# Editing a minibinder against a Campylobacter PemK/MazF toxin

The target is a PemK/MazF family toxin from a Campylobacter type II toxin-antitoxin system, or possibly one domain of it.

Target sequence: MILSNEDKFDKWNDIKKKTDKQNIKNVSIGHIYWVGIGQNIGGEVYGKGDKFTRPVLVISKIQIKNYLNLFVGVPISSKLKKKTGFMYHKFEDSKGIQQVALLAQIRVFDTKRVISYNSKISDAKLKDIKDKISNDIISQH

Starting binder sequence: ESDARELEEALIEALKKSGASPEEIENVKITYRILIRQRRLGIGKDEVEEQFQKLRKFAEAMSQ

Folding the sequences together gives this model.
Amino acid sequence: MILSNEDKFDKWNDIKKKTDKQNIKNVSIGHIYWVGIGQNIGGEVYGKGDKFTRPVLVISKIQIKNYLNLFVGVPISSKLKKKTGFMYHKFEDSKGIQQVALLAQIRVFDTKRVISYNSKISDAKLKDIKDKISNDIISQH
Amino acid sequence: ESDARELEEALIEALKKSGASPEEIENVKITYRILIRQRRLGIGKDEVEEQFQKLRKFAEAMSQ
């Protein structure tokens, strides 16, 4: 089924209302989860399928009881074409398939957006990604 | 930007008072820096402002 952009925003808005009512969840740094990203604007990362989801790697988190429960996530794509330069990091997943971390699409998510578990990356791969974020993404104030 | 740096310093101090480890503090710094970037770029604007308000509330509560 092909939806117009306007229909996709409406459908995501309904899902977002339900997502806001979800319980907070626990996430682990270095693990990848299916996350309800939603429909967004222009070149911003969007979620795939009827639930607007995408695999997201957890880089860091804040858990402050009674205030907030957030994590920093990097969306993952299996589509490698035209993804070159400092804002992309290619890696091999646990099935031996090339994936790309969309470093420029890094953002904070509420753990309520987490749908289900996907996988874990190695500590070495996590370190590489975190180093790139620190050097290339965050240092751009 | 100076307000953002002041809140970050207050947040770090609040985390130390609450017993956070150096690793936890570093993770919060990373998260805070990403929130600043989101605010600058307009990513998740309504969520980002609420998240900053909650962080400020936490920092203020711990400063007492």
């Amino acid at each position: 089924m092909i939806l117009s952009n306007e229909d996709k925003f409406d459908k995501w808005n309904d899902i977002k209302k339900k997502t806001d009512k979800q319980n907070i969840k626990n996430v682990s740094i270095g693990h990848i989860y299916w996350v309800g990203i939603g429909q967004n604007i222009g070149g911003e990362v969007y979620g795939k399928g009827d639930k607007f989801t995408r695999p997201v790697l957890v880089i860091s988190k804040i858990q402050i009881k009674n205030y907030l429960n957030l994590f920093v996530g990097v969306p993952i794509s299996s589509k490698l074409k035209k993804k070159t330069g400092f804002m992309y990091h290619k890696f091999e997943d646990s099935k031996g398939i090339q994936q790309v971390a969309l470093l420029a699409q890094i953002r904070v998510f509420d753990t309520k957006r987490v749908i289900s578990y996907n996988s874990k990356i190695s500590d070495a791969k996590l370190k590489d990604i975190k180093d790139k974020i620190s050097n290339d993404i965050i240092s751009q104030h | 930007e100076s307000d953002a740096r002041e809140l970050e310093e207050a947040l770090i101090e609040a985390l130390k008072k609450s017993g956070a480890s150096p690793e936890e503090i570093e993770n919060v710094k990373i998260t805070y820096r990403i929130l600043i970037r989101q605010r600058r770029l307009g990513i998740g604007k309504d969520e980002v402002e609420e998240q900053f308000q909650k962080l400020r509330k936490f920092a203020e509560a711990m400063s007492q």

Nothing here is measured: the structures and the effects on binding are all computed predictions.

## Charged side chains and their neighbours on helices 2 and 3

Q: What happens with Arg37→Ala/Lys57→Arg, on binder helices 2 and 3?

A: The modelled interaction gets weaker. Arg37 hydrogen-bonds to the backbone of target Ala104 and rests against Ile137, and alanine is too short to do either. The salt bridge from binder Asp46 to target Lys16 also goes. Arg57 keeps the contact with target Tyr67, so position 37 is the likelier cause. The starting design remains the template, the best design so far and the base for the next edits.

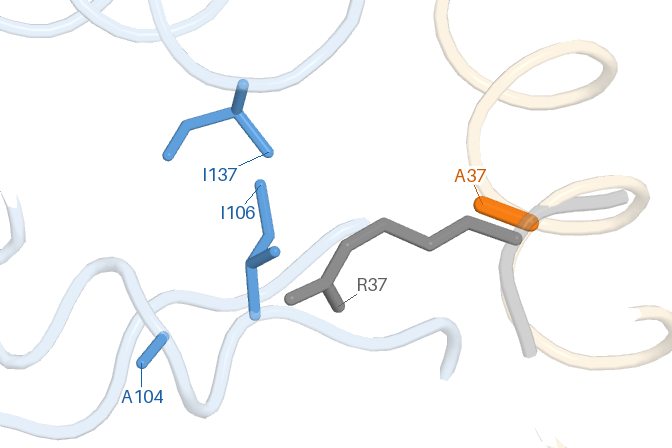
Arg37→Ala, with the old side chain in gray, the new one in orange, and target Ala104, Ile106 and Ile137 in blue. Each close-up shows one of several predicted models, with close polar atoms joined by dashes; only those that persist from model to model count as bonds in the text.

Q: How about a leucine on each helix, Ile34→Leu/Glu47→Leu?

A: This is expected to hurt badly. In the template, Ile34 nestles among target Val72, Ile106, Arg107, Val108 and Ile138, while Glu47 forms salt bridges with target Arg107 and Arg113. Leucine changes the branching of the first and removes the charge of the second. The variant cannot be placed reliably on the target, so its contacts are unknown.

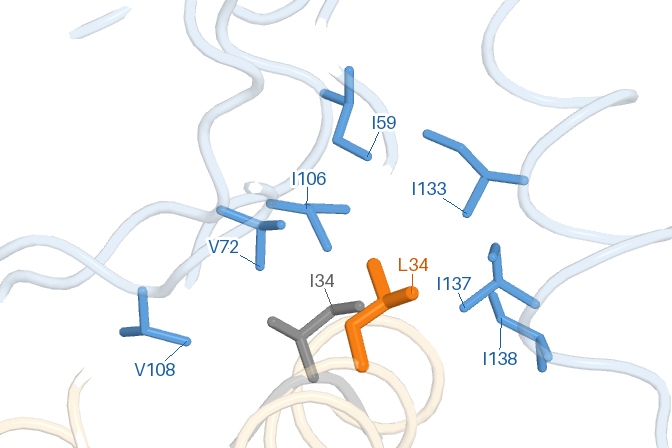
Ile34→Leu among target residues including Val72, Ile106, Val108 and Ile138.

Q: Suppose position 47 keeps its charge and helix 2 takes a ring: Leu35→Phe/Glu47→Asp?

A: The modelled interaction gets much weaker. Phe35 touches target Val108 as leucine does, but Asp47 loses the salt bridges, probably because it is one carbon shorter. Binder Asn27, Arg37 and Asp46 also lose contacts with target Ser60, Ala104 and Lys16, respectively.

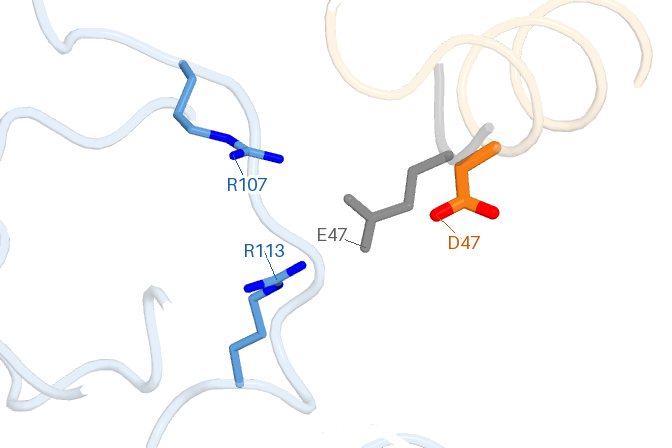
Glu47→Asp beside target Arg107 and Arg113.

Q: Further along helix 3, what does Gln51→His/Ala61→Asp do?

A: It is expected to help, and both edits enter the template. His51 lies against target Leu70, as glutamine did. Where Ala61 only grazed target Tyr67, Asp61 presses against it and forms a hydrogen bond, a natural role for a carboxylate near tyrosine. Binder Asn27 also trades its packing against target Ser60 for a backbone hydrogen bond. The Tyr67 bond is a plausible source of the gain, though neither edit is tested alone.

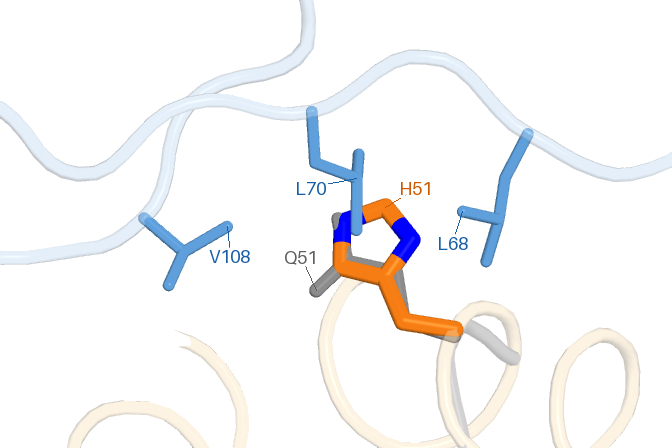
Gln51→His beside target Leu68, Leu70 and Val108.

## The rim and the patch around target Val108

Q: What if two polar side chains each grow by a carbon, Asn27→Gln/Asp46→Glu?

A: The modelled interaction is about the same, and the template stays. On helix 2, Gln27 leans on target Ile29 and Ser60 in place of the backbone hydrogen bond, perhaps an even trade. Position 46 on helix 3 now has no lasting target contact with either acid.

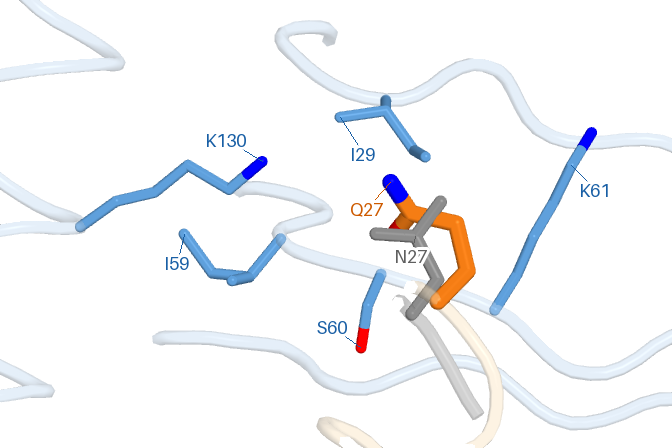
Asn27→Gln near target Ile29, Ser60 and Lys61.

Q: What follows from Gln38→Trp/Glu47→Asp, on helices 2 and 3?

A: The pair is expected to hurt greatly. The template's Gln38 lies along target Arg107 and hydrogen-bonds to the backbone of Val108. A bulky indole may not fit there, and the shorter acid may again fall short of the target's arginines. No dependable placement of the variant emerges to check either idea.

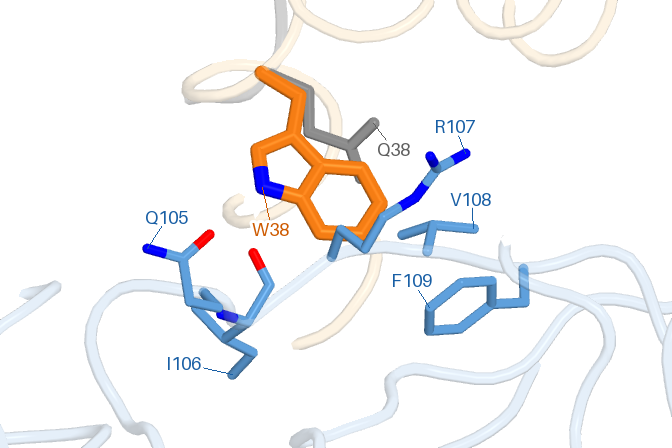
Gln38→Trp laid onto the template's pose, near target Ile106, Arg107 and Val108.

Q: And Asp46→Ser/Phe58→Trp, both on helix 3?

A: Little change is predicted, so neither edit is kept. Ser46, like the aspartate, has no steady partner, and Trp58 covers target Ile64 and Tyr67 as phenylalanine does. This site seems to have room for a larger ring.

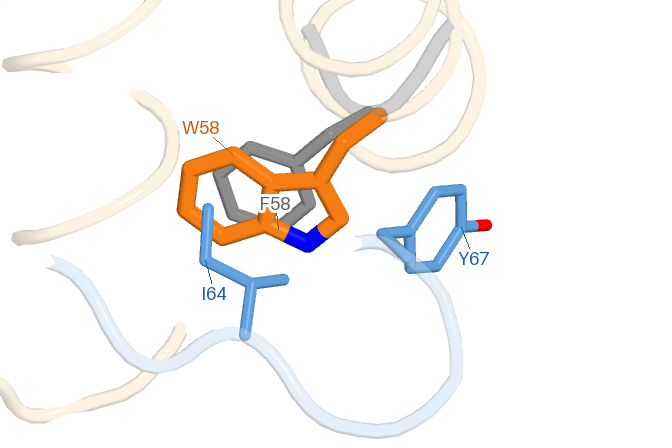
Phe58→Trp beside target Ile64 and Tyr67.

Q: What if the positive charge moves one turn along helix 2, with Ile34→Arg/Arg37→Phe?

A: The modelled interaction becomes far weaker. Arg34 still meets target Val72, Ile106 and Val108, and even hydrogen-bonds to the Ile106 backbone, but a charge in such nonpolar surroundings probably costs more than that bond repays. Phe37 also gives up the arginine's hold on target Ala104 and Ile137, so both edits may contribute.

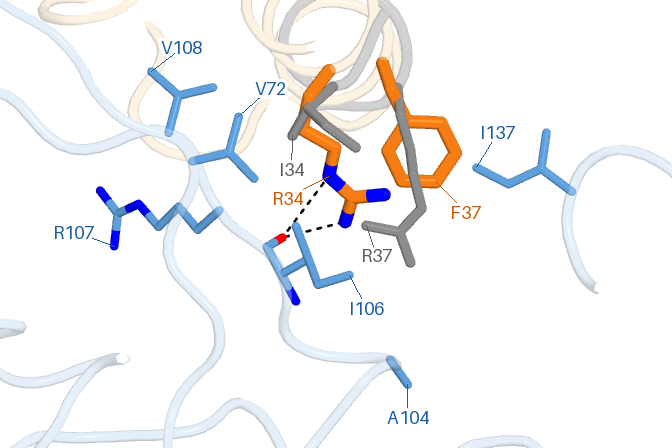
Ile34→Arg/Arg37→Phe with target Val72, Ala104, Ile106, Val108 and Ile137.

Q: How does the binder fare with Ile34→Leu/Glu47→Val?

A: Much worse: these edits are expected to hurt severely, and the variant's position on the target is uncertain. Valine cannot form the glutamate's salt bridges, and leucine may fit the patch around target Val72 and Ile106 less well than isoleucine. The trial cannot separate the two effects.

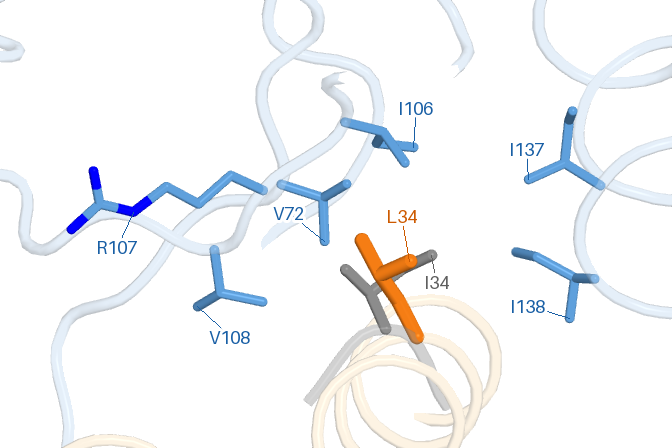
Ile34→Leu near target Val72, Ile106, Arg107 and Val108.

## The surface from target Ser60 to Val72 and its surroundings

Q: What does Val28→Gln/Leu55→Ile bring to helices 2 and 3?

A: It makes the modelled interaction much weaker. Gln28 still touches target Ile62 and Ile55 still touches target Leu68, while binder Asn27 loses its backbone bond to target Ser60. The contacts hardly explain so large a drop. A polar amide or altered branching may sit poorly on these nonpolar partners.

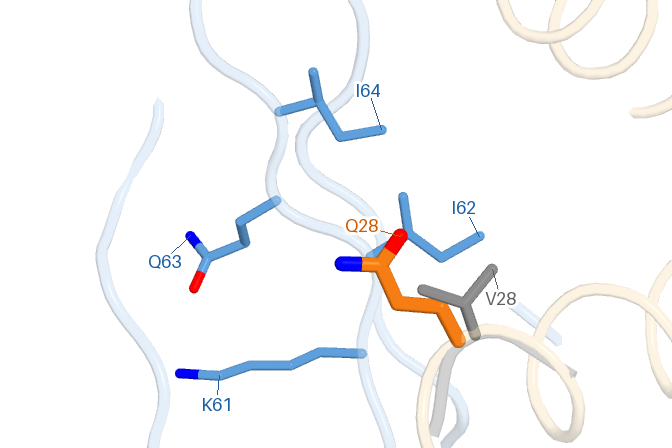
Val28→Gln beside target Lys61, Ile62, Gln63 and Ile64.

Q: What if helix 1 is edited along with helix 3, in Leu15→Tyr/Phe58→Met?

A: This is expected to hurt. Leu15 only brushes target Ile64, whereas Tyr15 settles against it and hydrogen-bonds to the backbone of target Gln63. Met58 retains target Ile64 and Tyr67, but without an aromatic face, and binder Arg37 loses its bond to target Ala104. Those losses may outweigh the added contacts.

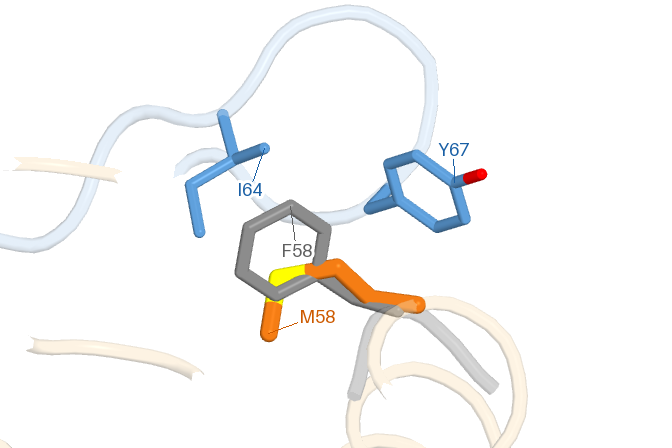
Phe58→Met beside target Ile64 and Tyr67.

Q: Within helix 2, what comes of Val28→Trp/Ile34→Leu?

A: The modelled interaction weakens sharply. Trp28 stays on target Ile62, while Leu34 keeps target Val72 and Ile106, picks up Ile138 and loses Arg107 and Val108. Leu34 has now fared poorly with Glu47 intact too, which suggests that isoleucine's shape matters, although the bulk of Trp28 could also be responsible.

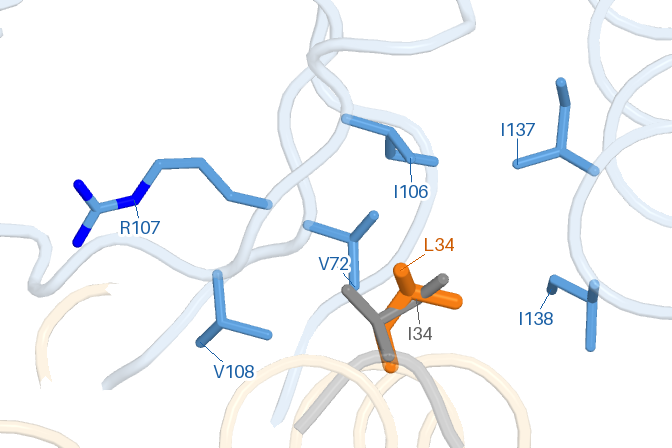
Ile34→Leu with target Val72, Ile106, Arg107, Val108 and Ile138.

Q: And on the same helix, Ile30→Val/Leu35→Ile?

A: Predicted binding holds about level, and the template is unchanged. Val30 keeps the contact with target Ser60, and Ile35 the one with target Val108. Both positions appear to tolerate a similar aliphatic side chain.

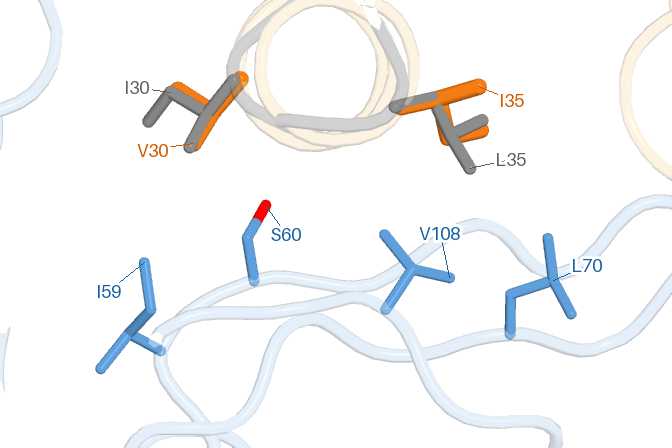
Ile30→Val/Leu35→Ile near target Ile59, Ser60, Leu70 and Val108.

Q: What about two polar positions of helix 2, Arg33→Asn/Gln38→Lys?

A: These edits are expected to hurt a great deal, and no trustworthy bound arrangement is found. Arg33 only skims target Ile138 in the template, so suspicion falls on Gln38. Its amide can both donate and accept hydrogen bonds at the target backbone, whereas lysine only donates and would bring a positive charge close to target Arg107.

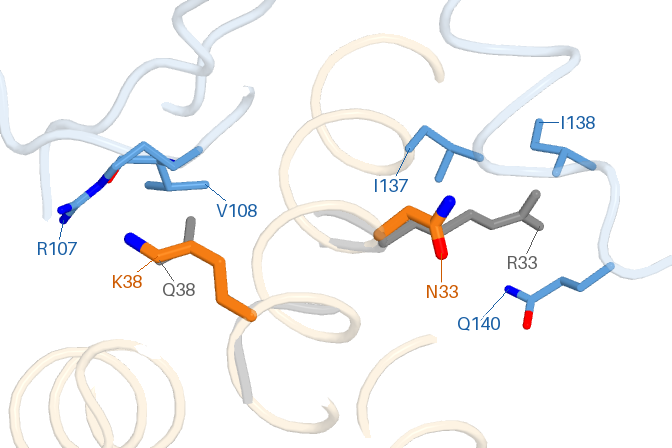
Arg33→Asn/Gln38→Lys laid onto the template's pose, near target Arg107, Val108 and Ile138.

Q: Suppose threonine and valine trade places between helices 2 and 3: Thr31→Val/Val48→Thr?

A: The modelled interaction gets stronger, and this variant becomes the template. Thr31 hydrogen-bonded to target Ser60 while touching Ile62 and Val72. Val31, with a methyl in place of the hydroxyl, gives up that bond and fits against target Ser60, Lys61, Ile62 and Val72. Binder Gln38 also gains packing against target Val108. Position 48 has no stable target contact before or after, so better nonpolar packing at 31 is the likelier explanation.

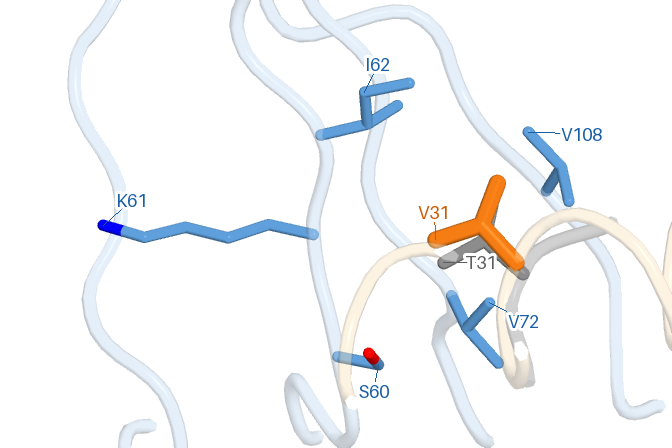
Thr31→Val among target Ser60, Lys61, Ile62, Val72 and Val108.

## Helix 3 along target Leu68 and Leu70

Q: What do two phenylalanines on helix 3 do, in Glu47→Phe/His51→Phe?

A: They are expected to hurt heavily. Phe51 keeps target Leu70 and adds Val108, but Phe47 merely rests on target Arg107, with the salt bridges gone. Binder Arg37 also loses a hydrogen bond that this template makes to the backbone of target Ile106. Extra nonpolar contact seems a poor substitute for charge pairing.

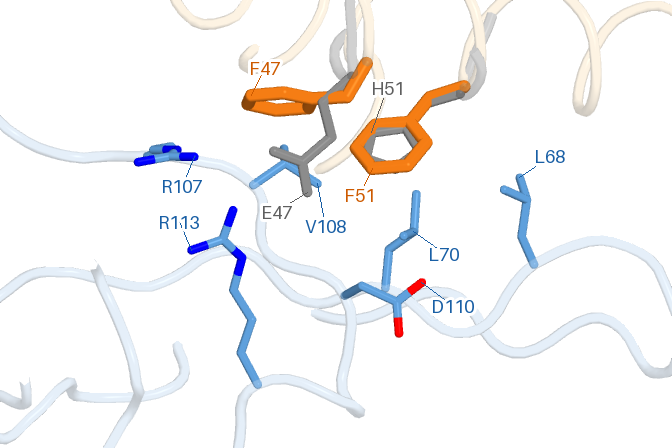
Glu47→Phe/His51→Phe near target Leu70, Arg107, Val108 and Arg113.

Q: How does Arg40→Ala/Leu55→Tyr turn out?

A: The modelled interaction is far weaker. Position 40 on helix 2 has no steady target partner either way, while Tyr55 keeps target Leu68 and reaches Ile62. Contacts shift on helix 2, with Ile34 replacing Arg33 against target Ile138. The cause is unclear: tyrosine may crowd the interface, or Arg40 may matter indirectly.

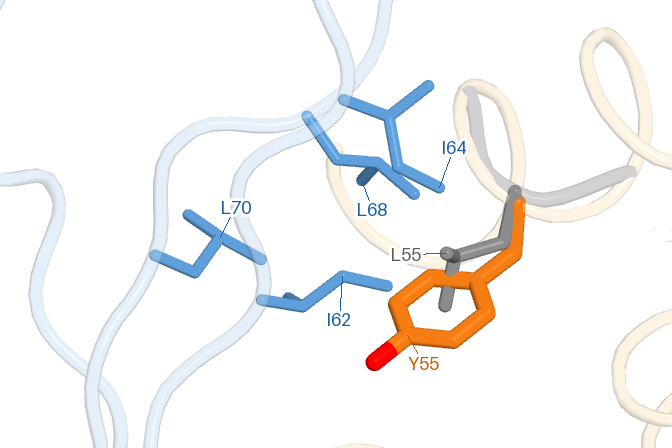
Leu55→Tyr among target Ile62, Ile64, Leu68 and Leu70.

Q: What if helix 2 gains a lysine and helix 3 gives one up, Asn27→Lys/Lys54→Ala?

A: The expected effect is roughly neutral, so the template stays. Lys27 adds a contact with target Ile29 and keeps the backbone bond to Ser60, which needs no particular side chain. Ala54 still touches target Leu68, suggesting that the lysine's charged tip adds little there.

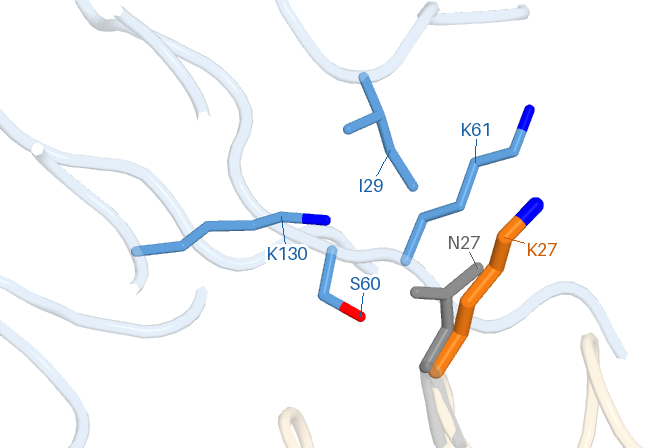
Asn27→Lys near target Ile29, Ser60, Lys61 and Lys130.

## The whole interface

The best design carries Thr31→Val/Val48→Thr/Gln51→His/Ala61→Asp. Its modelled interaction is far stronger than that of the starting design, and its interface is predicted with confidence.

Final binder sequence: ESDARELEEALIEALKKSGASPEEIENVKIVYRILIRQRRLGIGKDETEEHFQKLRKFAEDMSQ

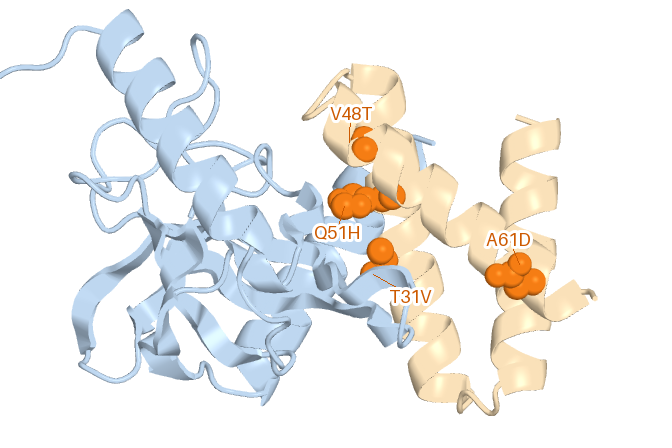
The final complex, with the target in pale blue, the binder in pale orange and the side chains that differ from the start as orange spheres.

On binder helix 2, the predictions favor compact nonpolar side chains: Val28 and Val31 against target Ile62, and Ile34 among target Val72, Ile106 and Val108. Beside them, they favor Arg37 and Gln38, whose polar ends hydrogen-bond to the target backbone.

On helix 3, they favor Glu47, with the charge and reach to pair with target Arg107 and Arg113. Every variant that replaces it is predicted to bind much more weakly. They also favor Leu55 against target Leu68, an aromatic ring at 58 against target Ile64 and Tyr67, and Asp61 as a hydrogen-bond partner for that tyrosine. Binder positions 27, 46 and 54 look permissive, and 30 and 35 accept conservative edits.

Since every trial pairs two edits, these preferences are inferences. Within that limit, the predictions argue against shortening or neutralizing Glu47, reshaping or charging Ile34, giving up the backbone bonds of Arg37 and Gln38, and changing the size, shape or polarity of Val28 and Leu55, even when the new side chain adds contacts.